Substitutions in a nanobody against a Paenibacillus YolD-like protein

Target, a YolD-like family protein from Paenibacillus (possibly one domain of it): MLTPTAKANIEHMAEWDQVTVGGYVVGENIRFEVNRTDKIFTVKMFDRLVLLNEDSFLTAAEVIKYIDRS

Starting design, a 121-residue nanobody: QVQLQESGGGVVGPGGSLRLACAFSGREFSIIKMAWFRQTPGEERDFVAAIRGRGGSTSYGDFVEGRFTITRDNAKNTVNLQMNFLKPEDTADYYCAAQIQTGEYRRKPYWGQGTQVTVSS

In silico complex, binder last:
Amino acid sequence: MLTPTAKANIEHMAEWDQVTVGGYVVGENIRFEVNRTDKIFTVKMFDRLVLLNEDSFLTAAEVIKYIDRS
Amino acid sequence: QVQLQESGGGVVGPGGSLRLACAFSGREFSIIKMAWFRQTPGEERDFVAAIRGRGGSTSYGDFVEGRFTITRDNAKNTVNLQMNFLKPEDTADYYCAAQIQTGEYRRKPYWGQGTQVTVSS
């Protein structure tokens, strides 16, 4: 789940920032890596080391909605 | 403290070549993701190329079209950008960047000062 801090970090991403959401504690298997390159957000969803999904969005709000519904 | 110094910029004719270098000063270069970006006045920086530390996998901006090659030398703490078949559209300031962990769940770029590439007849 998205914390207020994670939402803020995504909302304030600048060019070539990376933010990780989830995977904060042992046993929390699902995590997201968010990268911003050329104004596009690419989001990778992992179960541990396994990439489950990768998608791209034009806005931070879309990234937050994607992560929140997953 | 991380410091980046670019070199190798200059003036070249269309179709020419240049080789940019970036010297990294800091710890753990071999695991740090490195990149080149470029910028023209009044515009945001455009992604040119990146190279991961471990495994050395590379990625390129679409406009590169196979003309540029990013490499790294972990023994010398350097990253290079070989630029071939240069076009006037490649004229820009080229910036080296290192993606540095700044928090447990965040990484941010540290930027060099830039080196100018000018492609003109």

All structures and binding effects described here were computed, and none was measured. Residues are numbered sequentially along each chain, not by an antibody scheme.

The site lay along a target strand running from W16 to T20. In the starting model, binder K33 and A35 (CDR1), F37 (framework), and A97, Q99 and P109 (CDR3) surrounded target W16. Further along, binder Y105 and R107 paired their backbones with target T20 and Q18, and binder K108 formed a salt bridge with target D17. Binder framework residues E44, D46 and F47 faced target T37, D38 and K39.

1. R107Y and P109I, both in CDR3, were strongly disfavored by the calculation relative to the starting design. R107 had paired with the backbone of target Q18 and packed against that residue, while P109 had rested on target W16. The variant had no reliable placement on the target. Losing proline's rigid ring may have loosened the loop, but the two effects could not be separated.

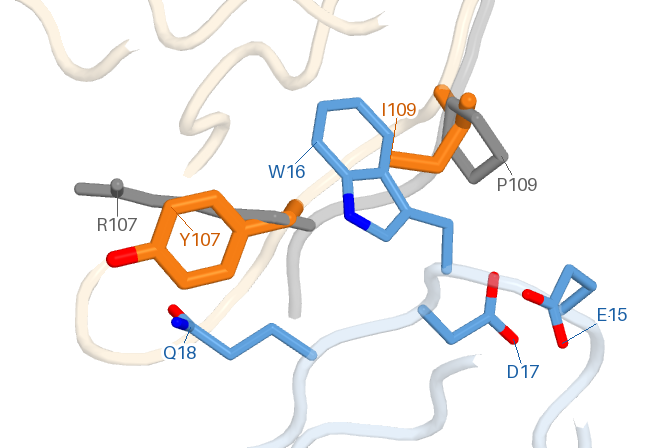
R107Y and P109I laid onto the earlier pose near target E15, W16, D17 and Q18, with old side chains in gray, new ones in orange and target residues in blue. In every panel, a dashed line is a polar contact in that particular model; the discussion ignores those that don't recur across predictions.

2. With A98G and Q99S in CDR3, the starting design was predicted to bind far more weakly. A98 had only grazed target W16, whereas Q99 had packed on it and hydrogen-bonded to its backbone. No dependable pose emerged. Serine may have been too short to replace glutamine, and glycine may have added unhelpful flexibility.

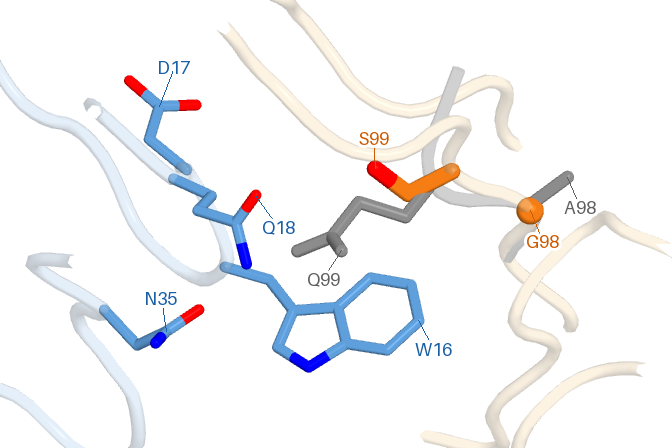
A98G and Q99S laid onto the earlier pose, with target W16, D17, Q18 and N35.

3. Q99R alone left predicted binding about the same. Arginine kept the packing and backbone hydrogen bond at target W16, and its longer side chain also packed on target Q18 and hydrogen-bonded to target N35. Binder R106 gained a salt bridge to target D17, and binder R107 a hydrogen bond to target Q18. These additions brought no net benefit, and the starting design was retained.

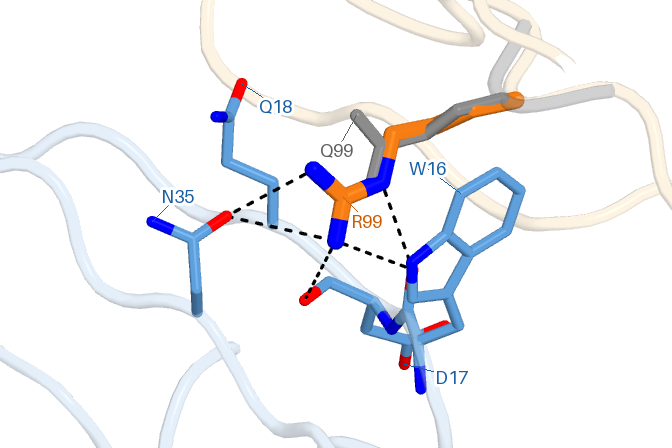
Q99R with target W16, D17, Q18 and N35.

4. A97L, at the base of CDR3, was computed to be highly unfavorable. Alanine's methyl group had sat against target W16, and with leucine the complex could not be modelled with confidence. The likely reason was that the tryptophan left no room for a larger side chain.

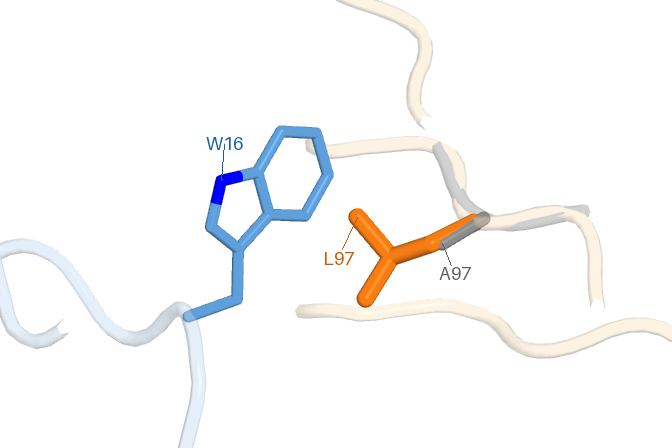
A97L laid onto the earlier pose, with target W16.

5. The modelled interface deteriorated sharply with R52K in CDR2 and P109R in CDR3. R52 had lain near the like charge of target K44, a mismatch that lysine would not remove. Arginine at 109 put a long, charged chain where a compact ring had met target W16. No convincing pose was found, and the starting design remained the best so far.

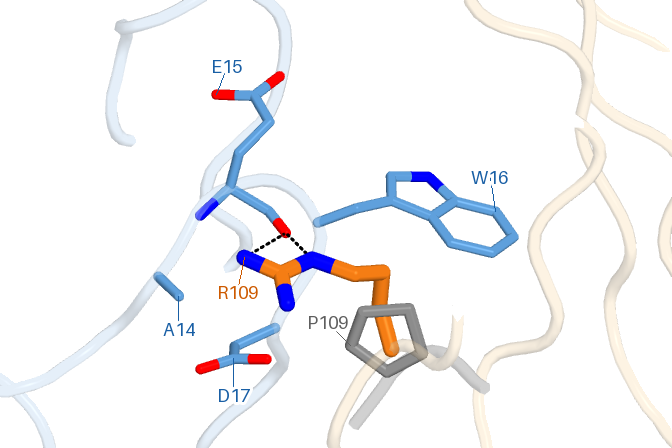
P109R with target A14, E15, W16 and D17.

6. Q99R together with Y105G in CDR3 was favored by the calculation and became the best design so far. R99 again contacted target W16, Q18 and N35. G105 gave up tyrosine's packing on target T20 and Y24 but kept the backbone pairing with T20. Binder R107 gained a hydrogen bond to target Q18, and binder R52 no longer sat close to target K44. Since Q99R alone had been neutral, the gain pointed to Y105G, at least alongside R99. Glycine may have let the loop settle more easily against the strand.

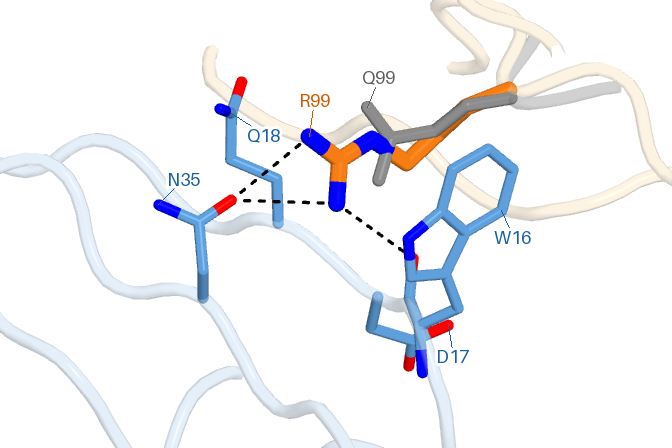
Q99R with target W16, D17, Q18 and N35.

7. K33Y in CDR1 and R99W in CDR3 were predicted to weaken binding greatly compared with variant 6. Y33 hydrogen-bonded to target Q18 in place of lysine's packing on target W16. W99 kept the W16 contacts but lost those to target Q18 and N35. The binder shifted, bringing its W111 onto target W16 while its A35 left that residue and its F37 left target E15. The added aromatic bulk may have crowded the pocket.

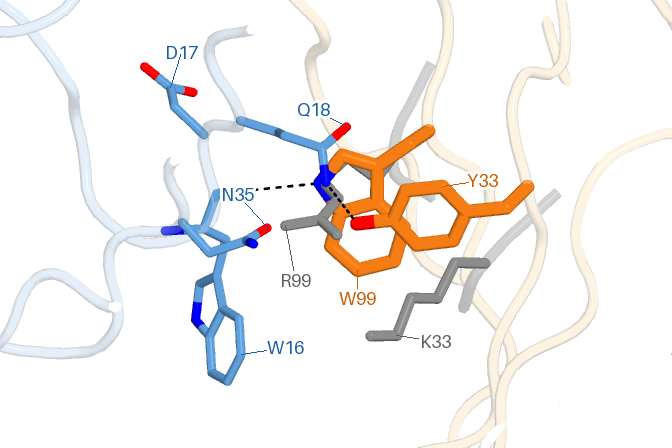
K33Y and R99W with target W16, D17, Q18 and N35.

8. The calculation heavily disfavored A35Y in CDR1 combined with R106N in CDR3. A35 had packed on target W16 and R106 on target N9, a helix residue. The variant took up no trustworthy pose. Tyrosine could plausibly have filled space needed by the tryptophan, although R106N may have contributed.

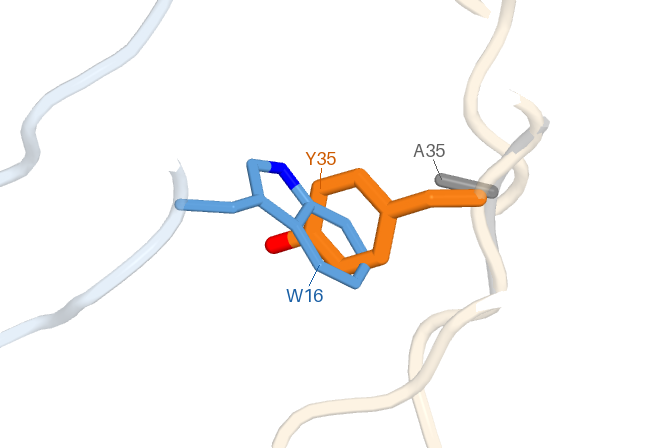
A35Y laid onto the earlier pose, with target W16.

9. G105D and P109L, both in CDR3, made the modelled interface much worse. G105 had paired with the backbone of target T20 and P109 had packed on target W16, but the new complex was too uncertain to assign contacts. Every variant lacking P109 had now fared badly, though each carried a second substitution.

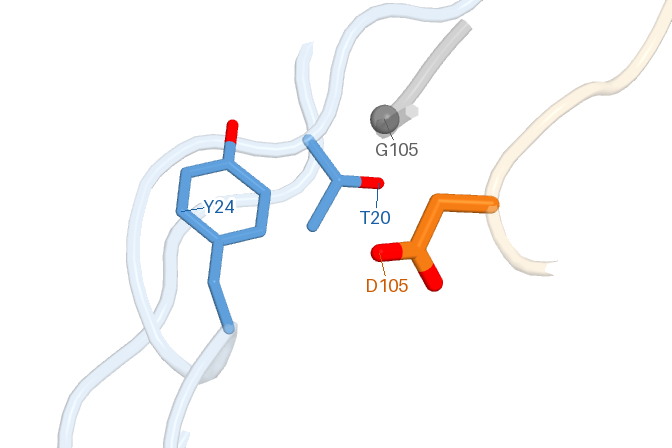
G105D laid onto the earlier pose, with target T20 and Y24.

10. A35F in CDR1 with R99N in CDR3 was predicted to bind much more weakly. Both original residues had touched target W16, and R99 had also reached target Q18 and N35. No reliable pose remained. An oversized ring at 35, a shortened reach at 99, or both could have been responsible.

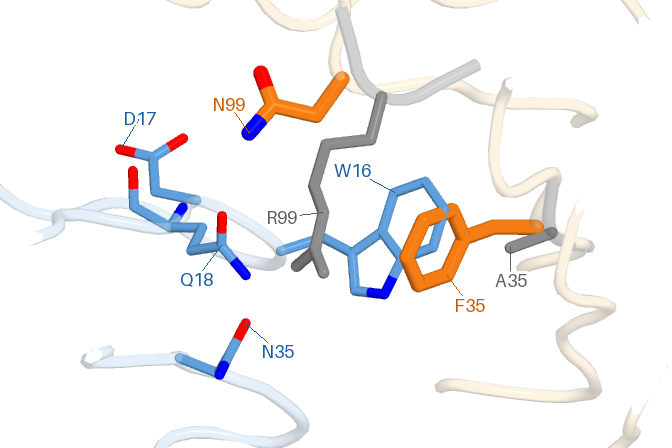
A35F and R99N laid onto the earlier pose, with target W16, D17, Q18 and N35.

11. A97D was strongly disfavored, leaving variant 6 as the best design so far. The binder had no well-defined placement once a carboxylate replaced the methyl group against target W16. Burying a charge is costly, but nonpolar leucine had fared similarly, so limited space was the simplest explanation for both results.

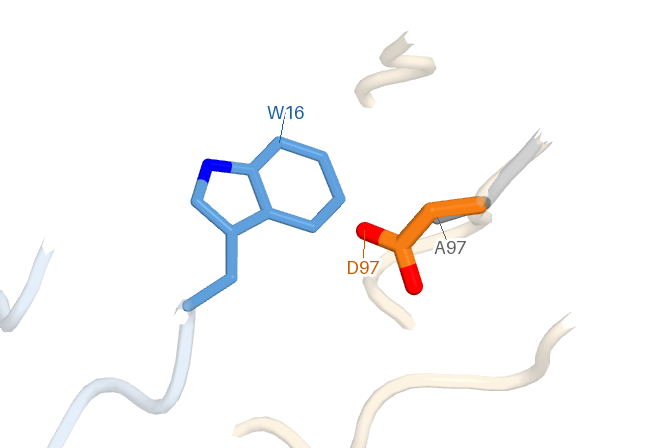
A97D laid onto the earlier pose, with target W16.

12. R106L in CDR3 was predicted to bind more tightly and was carried forward. Arginine had packed only on target N9, whereas leucine also packed on target D17 and V19, suggesting a better fit for a compact nonpolar side chain. The framework contacts rearranged too. Binder E44 and D46 formed salt bridges with target R36 and K39 respectively, and binder D46 no longer lay near the like charge of target D38.

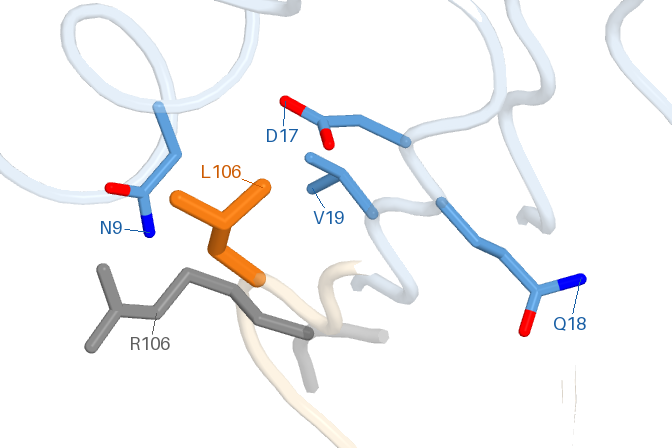
R106L with target N9, D17, Q18 and V19.

13. E104Y and L106D in CDR3 were computed to be very unfavorable relative to variant 12. Position 104 only brushed the target with either side chain. D106 hydrogen-bonded to the backbone of target T20 but lost leucine's packing on target N9, D17 and V19, and binder G105 no longer bonded to T20 backbone to backbone. The lost packing and disturbed pairing were plausible causes, though L106D was not tested alone.

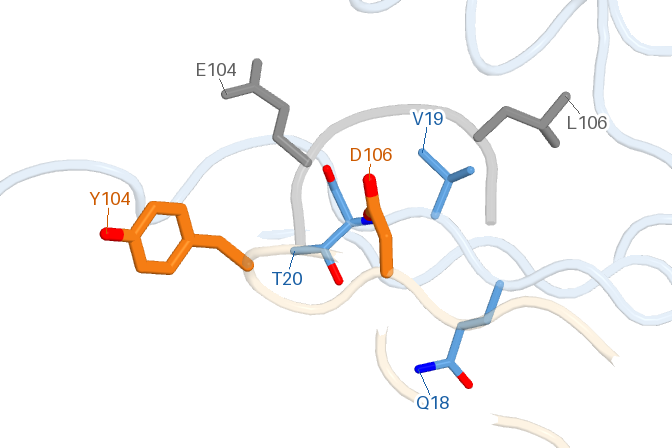
E104Y and L106D with target Q18, V19 and T20, the old binder laid onto the new pose.

14. With A35V in CDR1 and R107Q in CDR3, the modelled interface deteriorated severely. Q107 preserved the backbone pairing with target Q18, but V35 did not hold alanine's contact with target W16. The pose moved, separating binder K33 from target W16 and binder F37 from target E15. Even valine may have been too large at 35, although the pair was not tested separately.

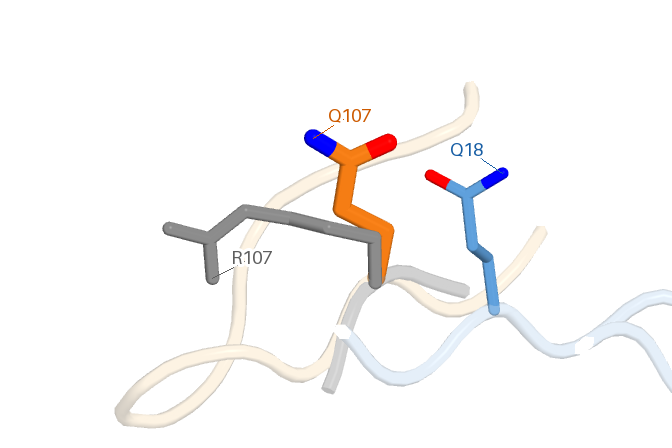
R107Q with target Q18.

15. G105N in CDR3 was predicted to bind more weakly than variant 12. The backbone pairing with target T20 survived, but neighboring binder L106 lost its packing on target V19. Together with the tyrosine and aspartate results, this suggested that the loop fitted best with no side chain at 105.

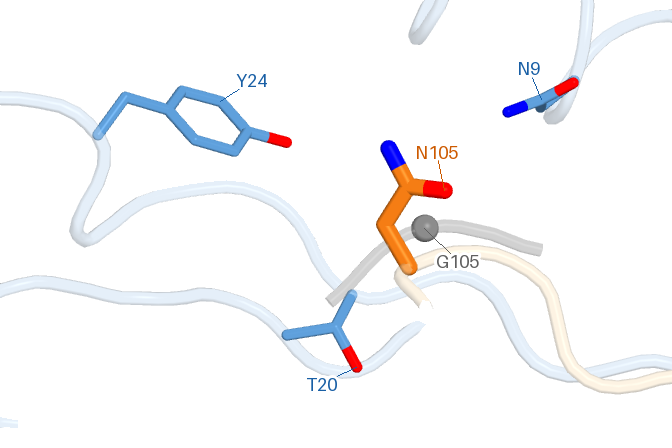
G105N with target N9, T20 and Y24.

16. K108N in CDR3 was disfavored by a wide margin. Lysine had formed a salt bridge with target D17, which the shorter, neutral asparagine could not reproduce, and no credible pose was obtained. As this was a single substitution, it suggested that the charge pair helped hold the loop on the strand.

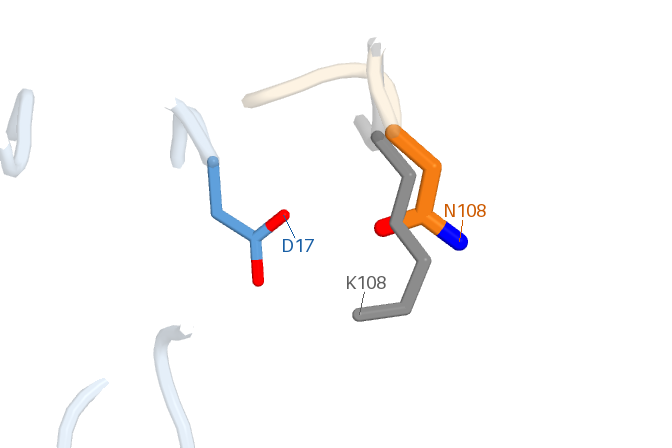
K108N laid onto the earlier pose, with target D17.

17. R99F in CDR3 was computed to weaken binding drastically. Phenylalanine packed on target Q18 but lost arginine's contacts with target W16 and N35. The binder shifted and its K33 and A35 came off W16, which a new salt bridge from binder R52 to target E33 did not offset. Position 99 appeared to suit a long, flexible hydrogen-bond donor, as glutamine and arginine both are.

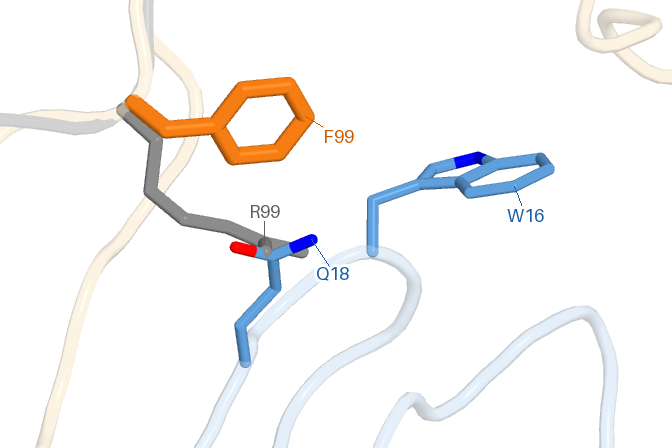
R99F with target W16 and Q18, the old binder laid onto the new pose.

18. K33E in CDR1 and R107L in CDR3 improved the modelled interface over variant 12, and both were kept. Binder E33 packed on target W16 as lysine had. L107 retained the backbone pairing with target Q18 and added packing against it. Binder E44 moved its salt bridge from target R36 to K39, while binder D46 lost its own and again approached target D38. Leucine's packing may have helped, as may the reduced positive charge, but neither substitution could be credited alone.

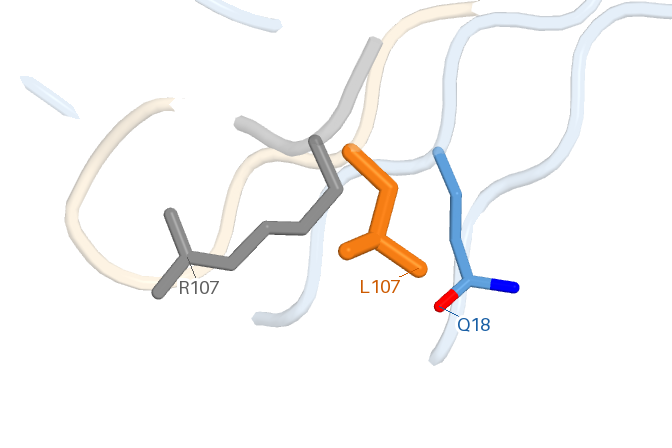
R107L with target Q18.

19. R52L in CDR2 made no appreciable difference to predicted binding relative to variant 18 and was not adopted. Leucine removed the like-charge pairing with target K44 but made no persistent contact of its own. That apparent repulsion probably cost little.

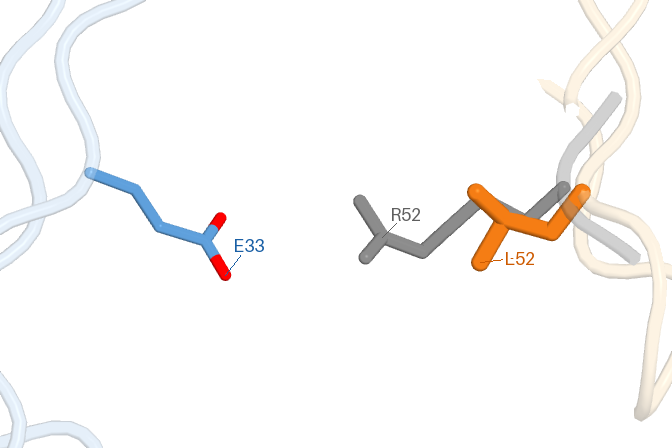
R52L with target E33.

Variant 18 was the best design overall. It carried K33E, Q99R, Y105G, R106L and R107L, had a confidently modelled interface, and was predicted to bind far more tightly than the starting design.

Final design: QVQLQESGGGVVGPGGSLRLACAFSGREFSIIEMAWFRQTPGEERDFVAAIRGRGGSTSYGDFVEGRFTITRDNAKNTVNLQMNFLKPEDTADYYCAARIQTGEGLLKPYWGQGTQVTVSS

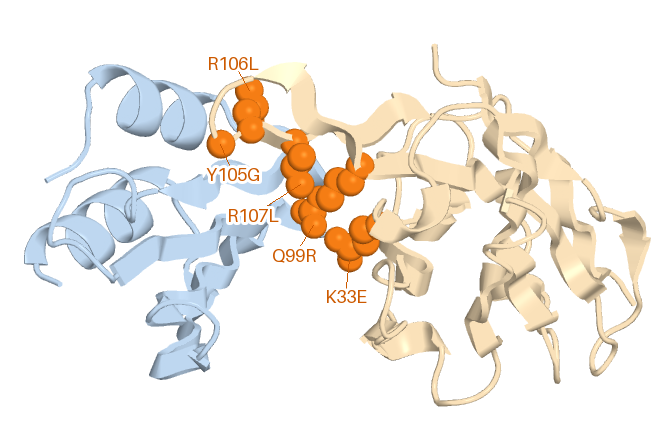
The whole final complex, with the target in pale blue, the binder in pale orange and side chains that differ from the start as orange spheres.

The predictions favored, above all, a close-fitting pocket for target W16, lined by binder positions 33, 35, 37, 97, 99 and 109. Alanine was preferred at 97. Alanine at 35 and proline at 109 also looked worth keeping, though they were only changed in paired substitutions. Position 99 called for a long polar side chain, glutamine or arginine, able to lie on W16 and hydrogen-bond to its backbone. Lysine and glutamate both packed at 33.

Along the target strand, the predictions favored backbone pairing from binder 105 and 107 to target T20 and Q18, with glycine at 105 and lysine at 108 opposite target D17. Leucine was favored at 106, although its packing was not evident in the final model, and at 107 in combination with K33E. Binder F37 and F47 supplied framework packing on target E15 and T37, but were never varied.

The calculations argued against enlarging 35 or 97, putting aromatic or short side chains at 99, adding a side chain at 105, and removing the positive charge at 108. New contacts at the edges did not compensate for disturbing the fit around target W16.